Reshaping a minibinder against a PUA domain-containing protein

The starting design is a helical, 71-residue minibinder that rests against a helix and neighbouring loop of its target, a PUA domain-containing protein. All structures and binding outcomes here are computed, not measured.

Target sequence: MDATERRQLATVADHQFGRGAGAALFPDDEEPEVRRTTSGRPSQIHVGPDAGGHDDLGRPAGERLVSYGDDGRFRLGLAGGRRLVESLPSPTGRIVVGDESEPFVREGKNVFAKFVRAVGSEIRPGDEVAVVHEEGRLLAVGRAELPASAIETFDTGMAVKVKSGNRG

Starting design: SYEKLREKGVSIEDYREMVSYLMERLGRSRAEAIEFLESKTPKQLKGFFEYMLMEEGLSPEEIRRRVRRMR

Predicted structure:
Amino acid sequence: MDATERRQLATVADHQFGRGAGAALFPDDEEPEVRRTTSGRPSQIHVGPDAGGHDDLGRPAGERLVSYGDDGRFRLGLAGGRRLVESLPSPTGRIVVGDESEPFVREGKNVFAKFVRAVGSEIRPGDEVAVVHEEGRLLAVGRAELPASAIETFDTGMAVKVKSGNRG
Amino acid sequence: SYEKLREKGVSIEDYREMVSYLMERLGRSRAEAIEFLESKTPKQLKGFFEYMLMEEGLSPEEIRRRVRRMR
Repeated sequence: MDATERRQLATVADHQFGRGAGAALFPDDEEPEVRRTTSGRPSQIHVGPDAGGHDDLGRPAGERLVSYGDDGRFRLGLAGGRRLVESLPSPTGRIVVGDESEPFVREGKNVFAKFVRAVGSEIRPGDEVAVVHEEGRLLAVGRAELPASAIETFDTGMAVKVKSGNRG
Repeated sequence: SYEKLREKGVSIEDYREMVSYLMERLGRSRAEAIEFLESKTPKQLKGFFEYMLMEEGLSPEEIRRRVRRMR
């Protein structure tokens, strides 16, 4: 990934997740493994020591940072969610839950609005978000299903459709 | 053991249901499921049970009825 492409992706990330997100996801001192479409557009970005390999099922090894869609939007991997949570101010880009939710969410079950303790005020339906414990640890990444105002107001409904649970 | 959960107001039926859910839906071993439940306060068990019932798709009225028993 060259410097021009890194800068373009970082700009998209800043627009999608907020100022600082691009630097958090794409630091200059890291060379991620980039998988591309036939047209050459980035499609999946992996990090870590095994990023270039495949597991026993033929799936990409390493940690998925993000996927990049033809709609110009990122979808979070757990590594991406972790970086955003560590770099952006709480509760930006995240939904905060407690002990009752943690075992479900880590196993990929969805987040109910009833159990949300805090939510980034900027969150709208369709946004990619992190799900974190009150103590700050990452539990999952997924898609918000309700806007922040509805999550704060309602005792019913799904707040997040979980895409990847952090099983540990 | 169930004894510790009984002291916290959990019926044997609800205990068995929670252990089964932890094992079958949340991927825990039996020992892990039991240790998880024994480590929880009554309030935490109530929250876990409510979440579990919501995940199983029970109506809000049935959930309230079932959760009330854990007082």

The binder's second, third and fourth helices gather around a hydrophobic patch formed by target residues P103, F104, F112 and F115, with charged side chains along its rim. Each candidate makes replacements in the parent, the best binder design so far.

Should we expect L26D/Y51Q to boost binding? L26 touches target P103, F104, E107 and K109, while Y51 lies against target E100, S101, F104, F112 and F115 and hydrogen-bonds to the N110 backbone. No, expect a steep decline. No reliable placement emerges, plausibly because aspartate brings a charge onto the hydrophobic patch.

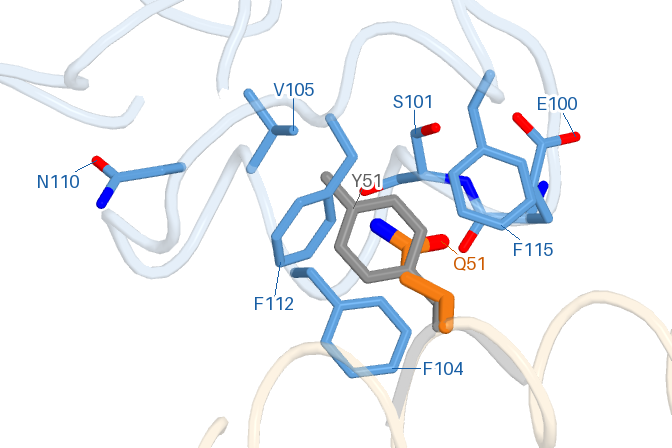
Y51Q laid onto the parent's pose near target F104, N110 and F115, with the old side chain gray, the new one orange and target residues blue. The close-ups each come from a single predicted structure, whose polar contacts are dashed; a bond that most other predictions lack is treated as absent in the text.

Does Y21R/M54A favour binding or disfavour it? Y21 leans on target F104, and M54 on target F112 and F115. The prediction disfavours it. The binder's position becomes uncertain, perhaps because both replacements take nonpolar cover away from those rings.

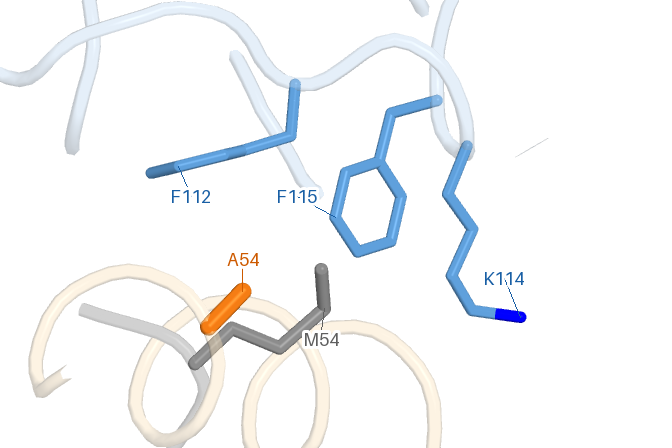
M54A beside target F112, K114 and F115.

What's the binding outcome of Y21F/E50K? Y21 meets target F104, while E50 touches target F115 and forms a salt bridge with K114. A large predicted reduction. There is no dependable pose to inspect, but lysine would turn an attraction to target K114 into repulsion.

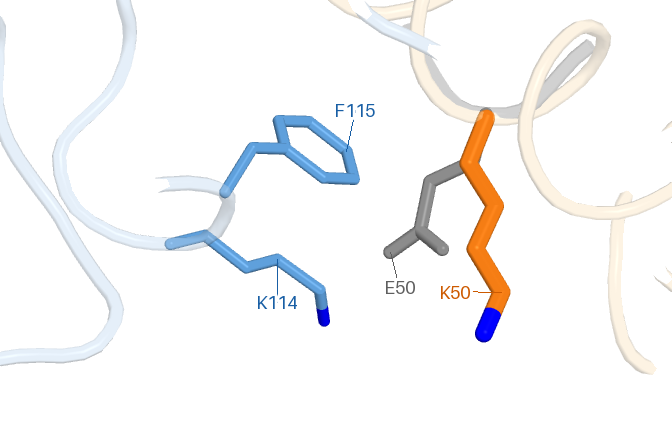
E50K laid onto the parent's pose, with target K114 and F115.

Is E50D/Y51F likely to boost binding? E50 pairs with target K114, and Y51 reaches the backbone of target N110. No, a sharp decline is likely, with no clear docking position. Both replacements look mild, yet aspartate shortens the acid's reach and phenylalanine lacks tyrosine's hydroxyl, so either could matter.

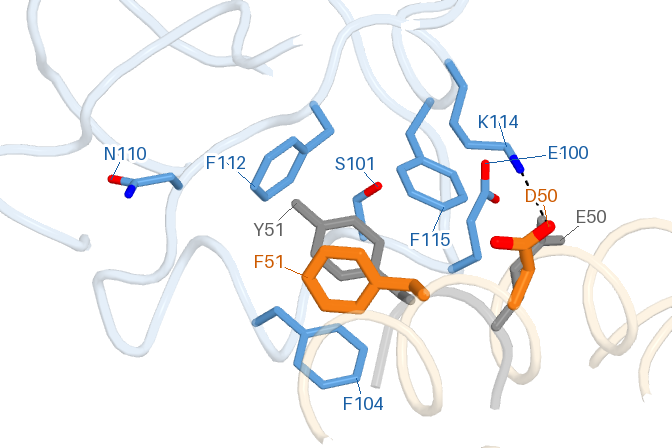
E50D/Y51F among target F104, N110, K114 and F115.

Is binding favoured or disfavoured by Y51L/M52W? Both original residues lie against target F104 from the fourth helix. Disfavoured, in the model. The candidate finds no convincing fit, possibly because a bulky tryptophan is hard to accommodate next to that ring.

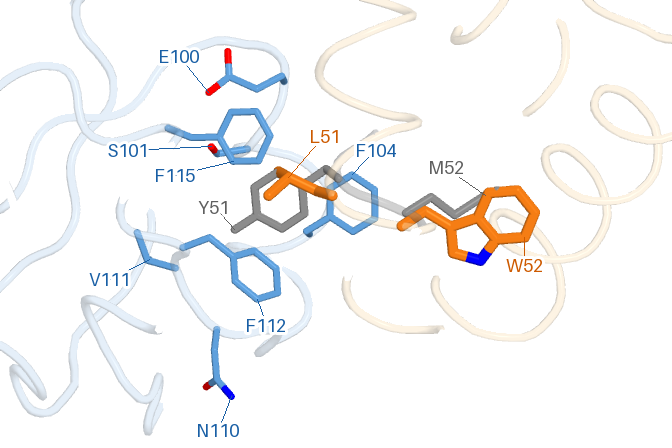
Y51L/M52W laid onto the parent's pose, near target F104, F112 and F115.

What happens to binding with Y21L/E50Y? Y21 offers a ring to target F104, and E50 a negative charge to target K114. A reduction is predicted. The arrangement is unresolved, though tyrosine cannot keep the salt bridge and leucine may cover the ring less well.

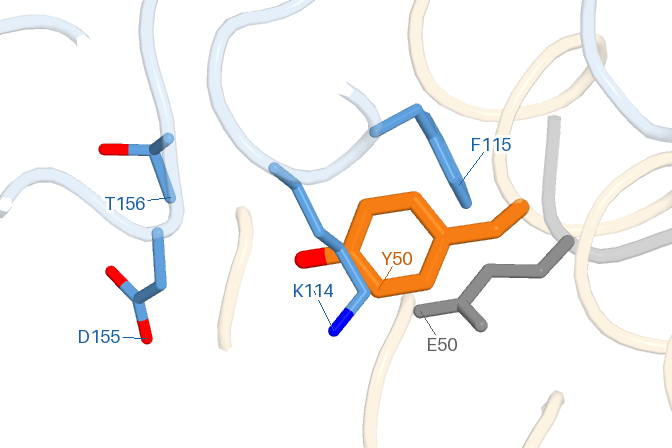
E50Y with target K114, F115, D155 and T156.

Should we expect a boost from R28Y/Y51I? R28, in a loop, only grazes target P103, whereas Y51 sits amid the target's phenylalanines. Yes, a large boost is likely, and this candidate becomes the parent. Y28 now rests on target P103, and I51 keeps target E100, S101, F104 and F115 while giving up F112 and the N110 hydrogen bond. Binder K40 gains contact with target D99, and binder M54 leaves target F115. Aromatic rings stack well on proline, and a compact isoleucine may let the helix settle better, but the two replacements share the credit.

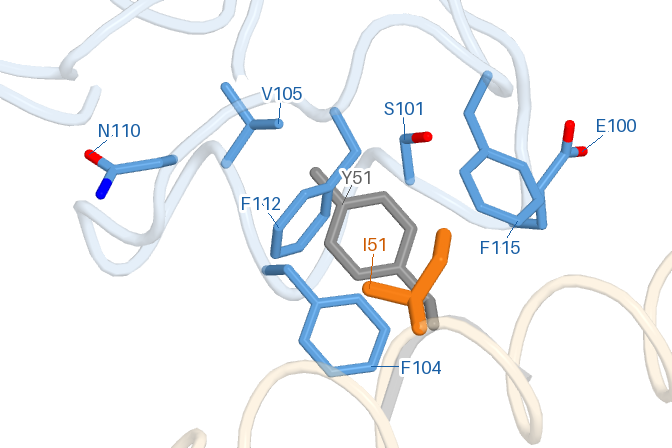
Y51I among target E100, S101, F104 and F115.

Does Y28R/I51Q work for binding or against it? Y28 covers target P103, and I51 sits by target F104 and F115. Against it, the prediction says. R28 still touches the proline, and Q51 keeps both rings while hydrogen-bonding to target S101 and the E100 backbone. Those bonds may not repay the cost of taking an amide out of water. Still, this candidate holds a pose and differs from the first only by keeping L26, which implicates L26D in that earlier loss of placement.

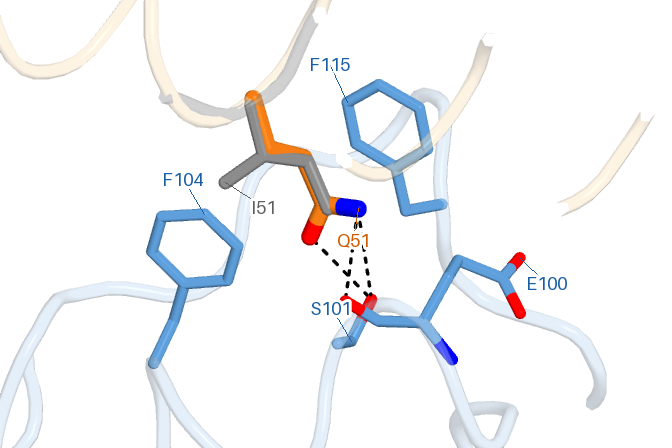
I51Q with target E100, S101, F104 and F115.

What's the outcome for binding of G27H/F36W? G27, in a loop, has no lasting target contact, and F36 meets target P103 from the third helix. A predicted improvement, so both replacements join the parent. H27 hydrogen-bonds to target E107, and W36 stays on the proline. Elsewhere, target D99 gains a salt bridge from binder K40 and a contact from binder Q44, while I51 reaches target F112. The new polar link, the broader ring or both may seat the binder more snugly.

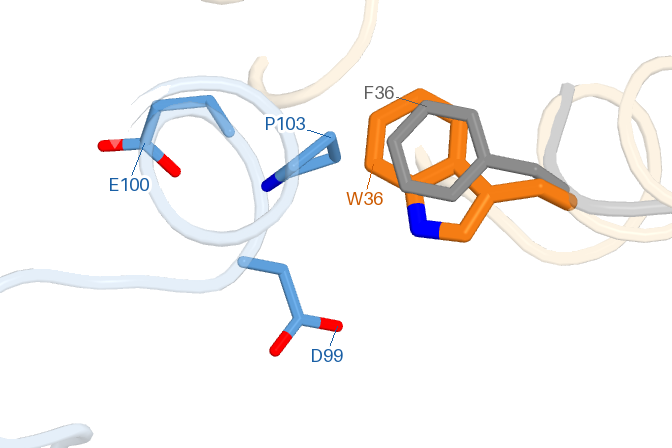
F36W beside target D99, E100 and P103.

Would M23I/Q44T be expected to boost binding? M23 makes no consistent contact with the target, and Q44 touches target D99. No, expect a large decline and no settled pose. The contacts explain little here, though two beta-branched residues could strain the binder's helices.

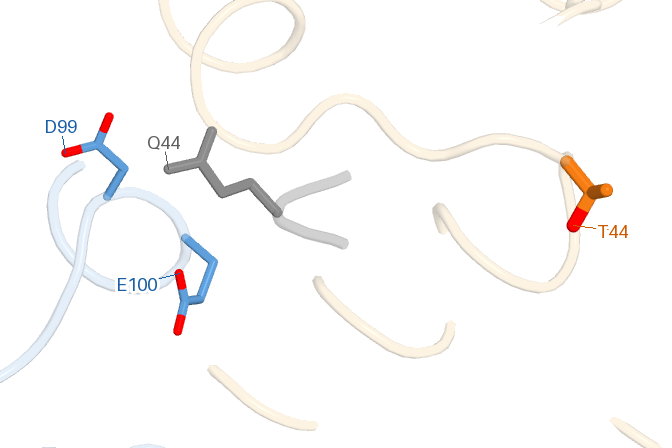
Q44T laid onto the parent's pose, near target D99 and E100.

Does Y28A/F48V favour or disfavour binding? Y28 lies on target P103, and F48 spans target P103 and F104. It strongly disfavours binding in the model. A28 loses hold of the target, and V48 touches target E100 and F104 but misses the proline. The binder's H27 hydrogen bond and K40 salt bridge vanish too, suggesting that the rings around target P103 help position the polar contacts on either side.

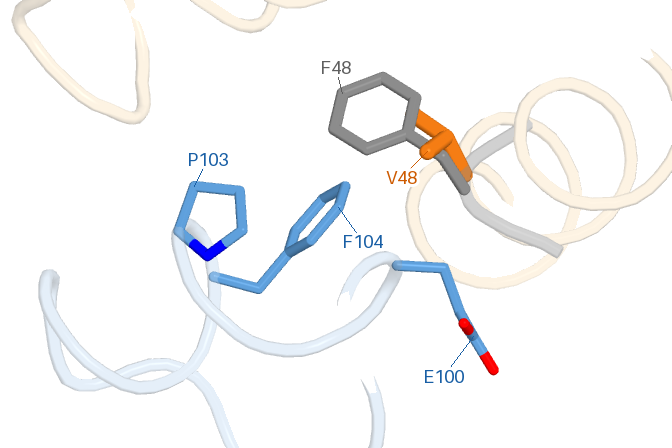
F48V with target E100, P103 and F104.

How does binding fare with F48L/E50W? F48 covers target P103 and F104, and E50 sits against target K114 and F115. A large reduction is computed, with no trustworthy placement. Losing both an aromatic contact and a salt bridge is a plausible cause.

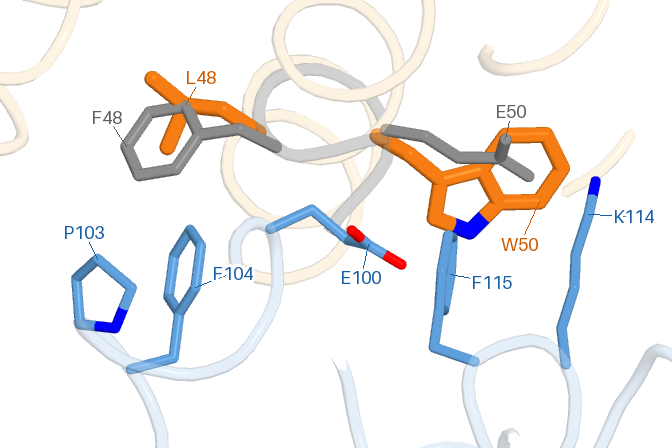
F48L/E50W laid onto the parent's pose, near target P103, F104, K114 and F115.

Should Y21F/M54G boost binding? Y21 contacts target F104, and M54 now contacts only target F112. No, expect a steep decline. The complex is poorly defined. Glycine removes a side chain and tends to loosen helices, but Y21F also appeared in an earlier losing pair, so the missing hydroxyl may contribute.

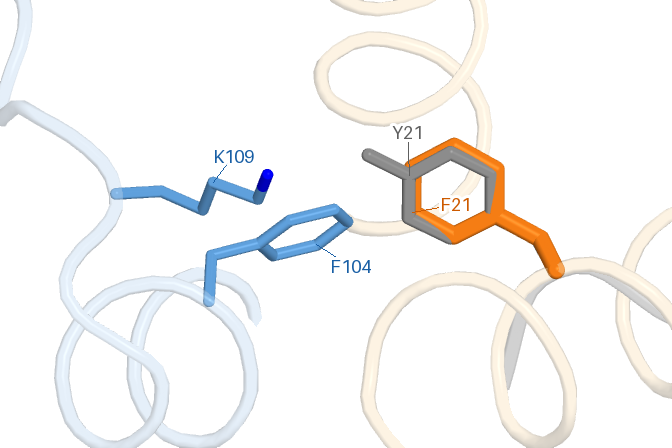
Y21F beside target F104 and K109.

Is Q44N/F48K favourable or unfavourable for binding? Q44 touches target D99, and F48 rests on target P103 and F104. Highly unfavourable, by prediction. No bound arrangement stands out, probably because lysine puts a charge where a ring met nonpolar surface, although the shorter asparagine could add to the loss.

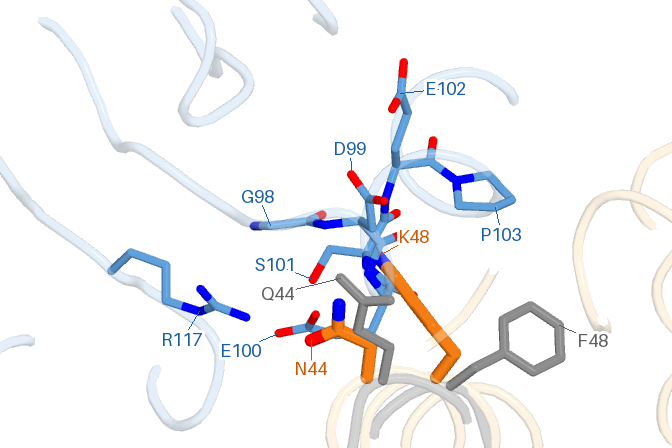
Q44N/F48K laid onto the parent's pose, near target D99, E100 and P103.

What's the binding outcome of L26V/E50I? L26 nestles against target P103, F104 and E107, and E50 pairs with target K114. A large modelled reduction, leaving the pose in doubt. Valine may be too short to fill leucine's place, and isoleucine has no charge to offer the lysine.

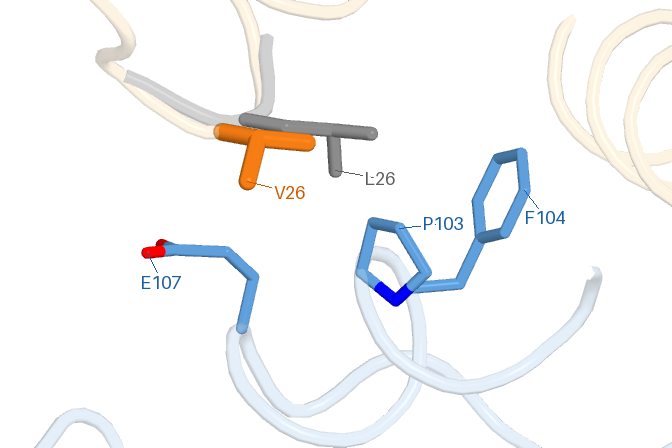
L26V laid onto the parent's pose, with target P103, F104 and E107.

Can we expect W36F/K40M to boost binding? W36 lies on target P103, and K40 forms the salt bridge with target D99. No, a sharp decline is expected, without a reliable fit. Earlier designs dock with F36, so suspicion falls on the lost charge, though neither replacement is tested alone.

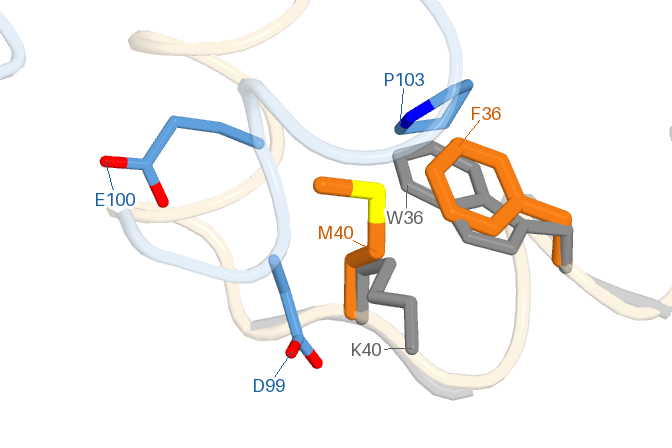
W36F/K40M laid onto the parent's pose, near target D99, E100 and P103.

The best design overall carries G27H/R28Y/F36W/Y51I and is predicted to bind far better than the start.

Final design: SYEKLREKGVSIEDYREMVSYLMERLHYSRAEAIEWLESKTPKQLKGFFEIMLMEEGLSPEEIRRRVRRMR

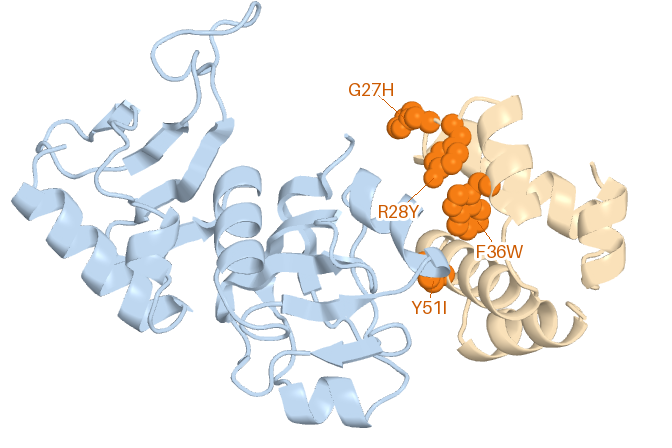
The whole final complex, with the target pale blue, the binder pale orange and the side chains that differ from the start as orange spheres.

The predictions favour a binder that covers this target's hydrophobic patch with well-fitted nonpolar side chains. Target P103 is best served by aromatic rings at binder positions 28, 36 and 48, together with leucine at 26. Isoleucine at 51 meets target F104, F112 and F115, supported by binder Y21, M52 and M54. Around the rim, the favoured partners are polar: binder H27 for target E107, binder K40 and Q44 for target D99, and binder E50 for target K114.

The predictions discourage charges at binder positions 26 and 48, smaller side chains around the proline, and trimming M54. Every candidate that replaces Y21 or E50 also fares worse, and extra hydrogen bonds at position 51 are no guarantee of a gain. Because the replacements come in pairs, these preferences are firmer as an overall pattern than as verdicts on single residues.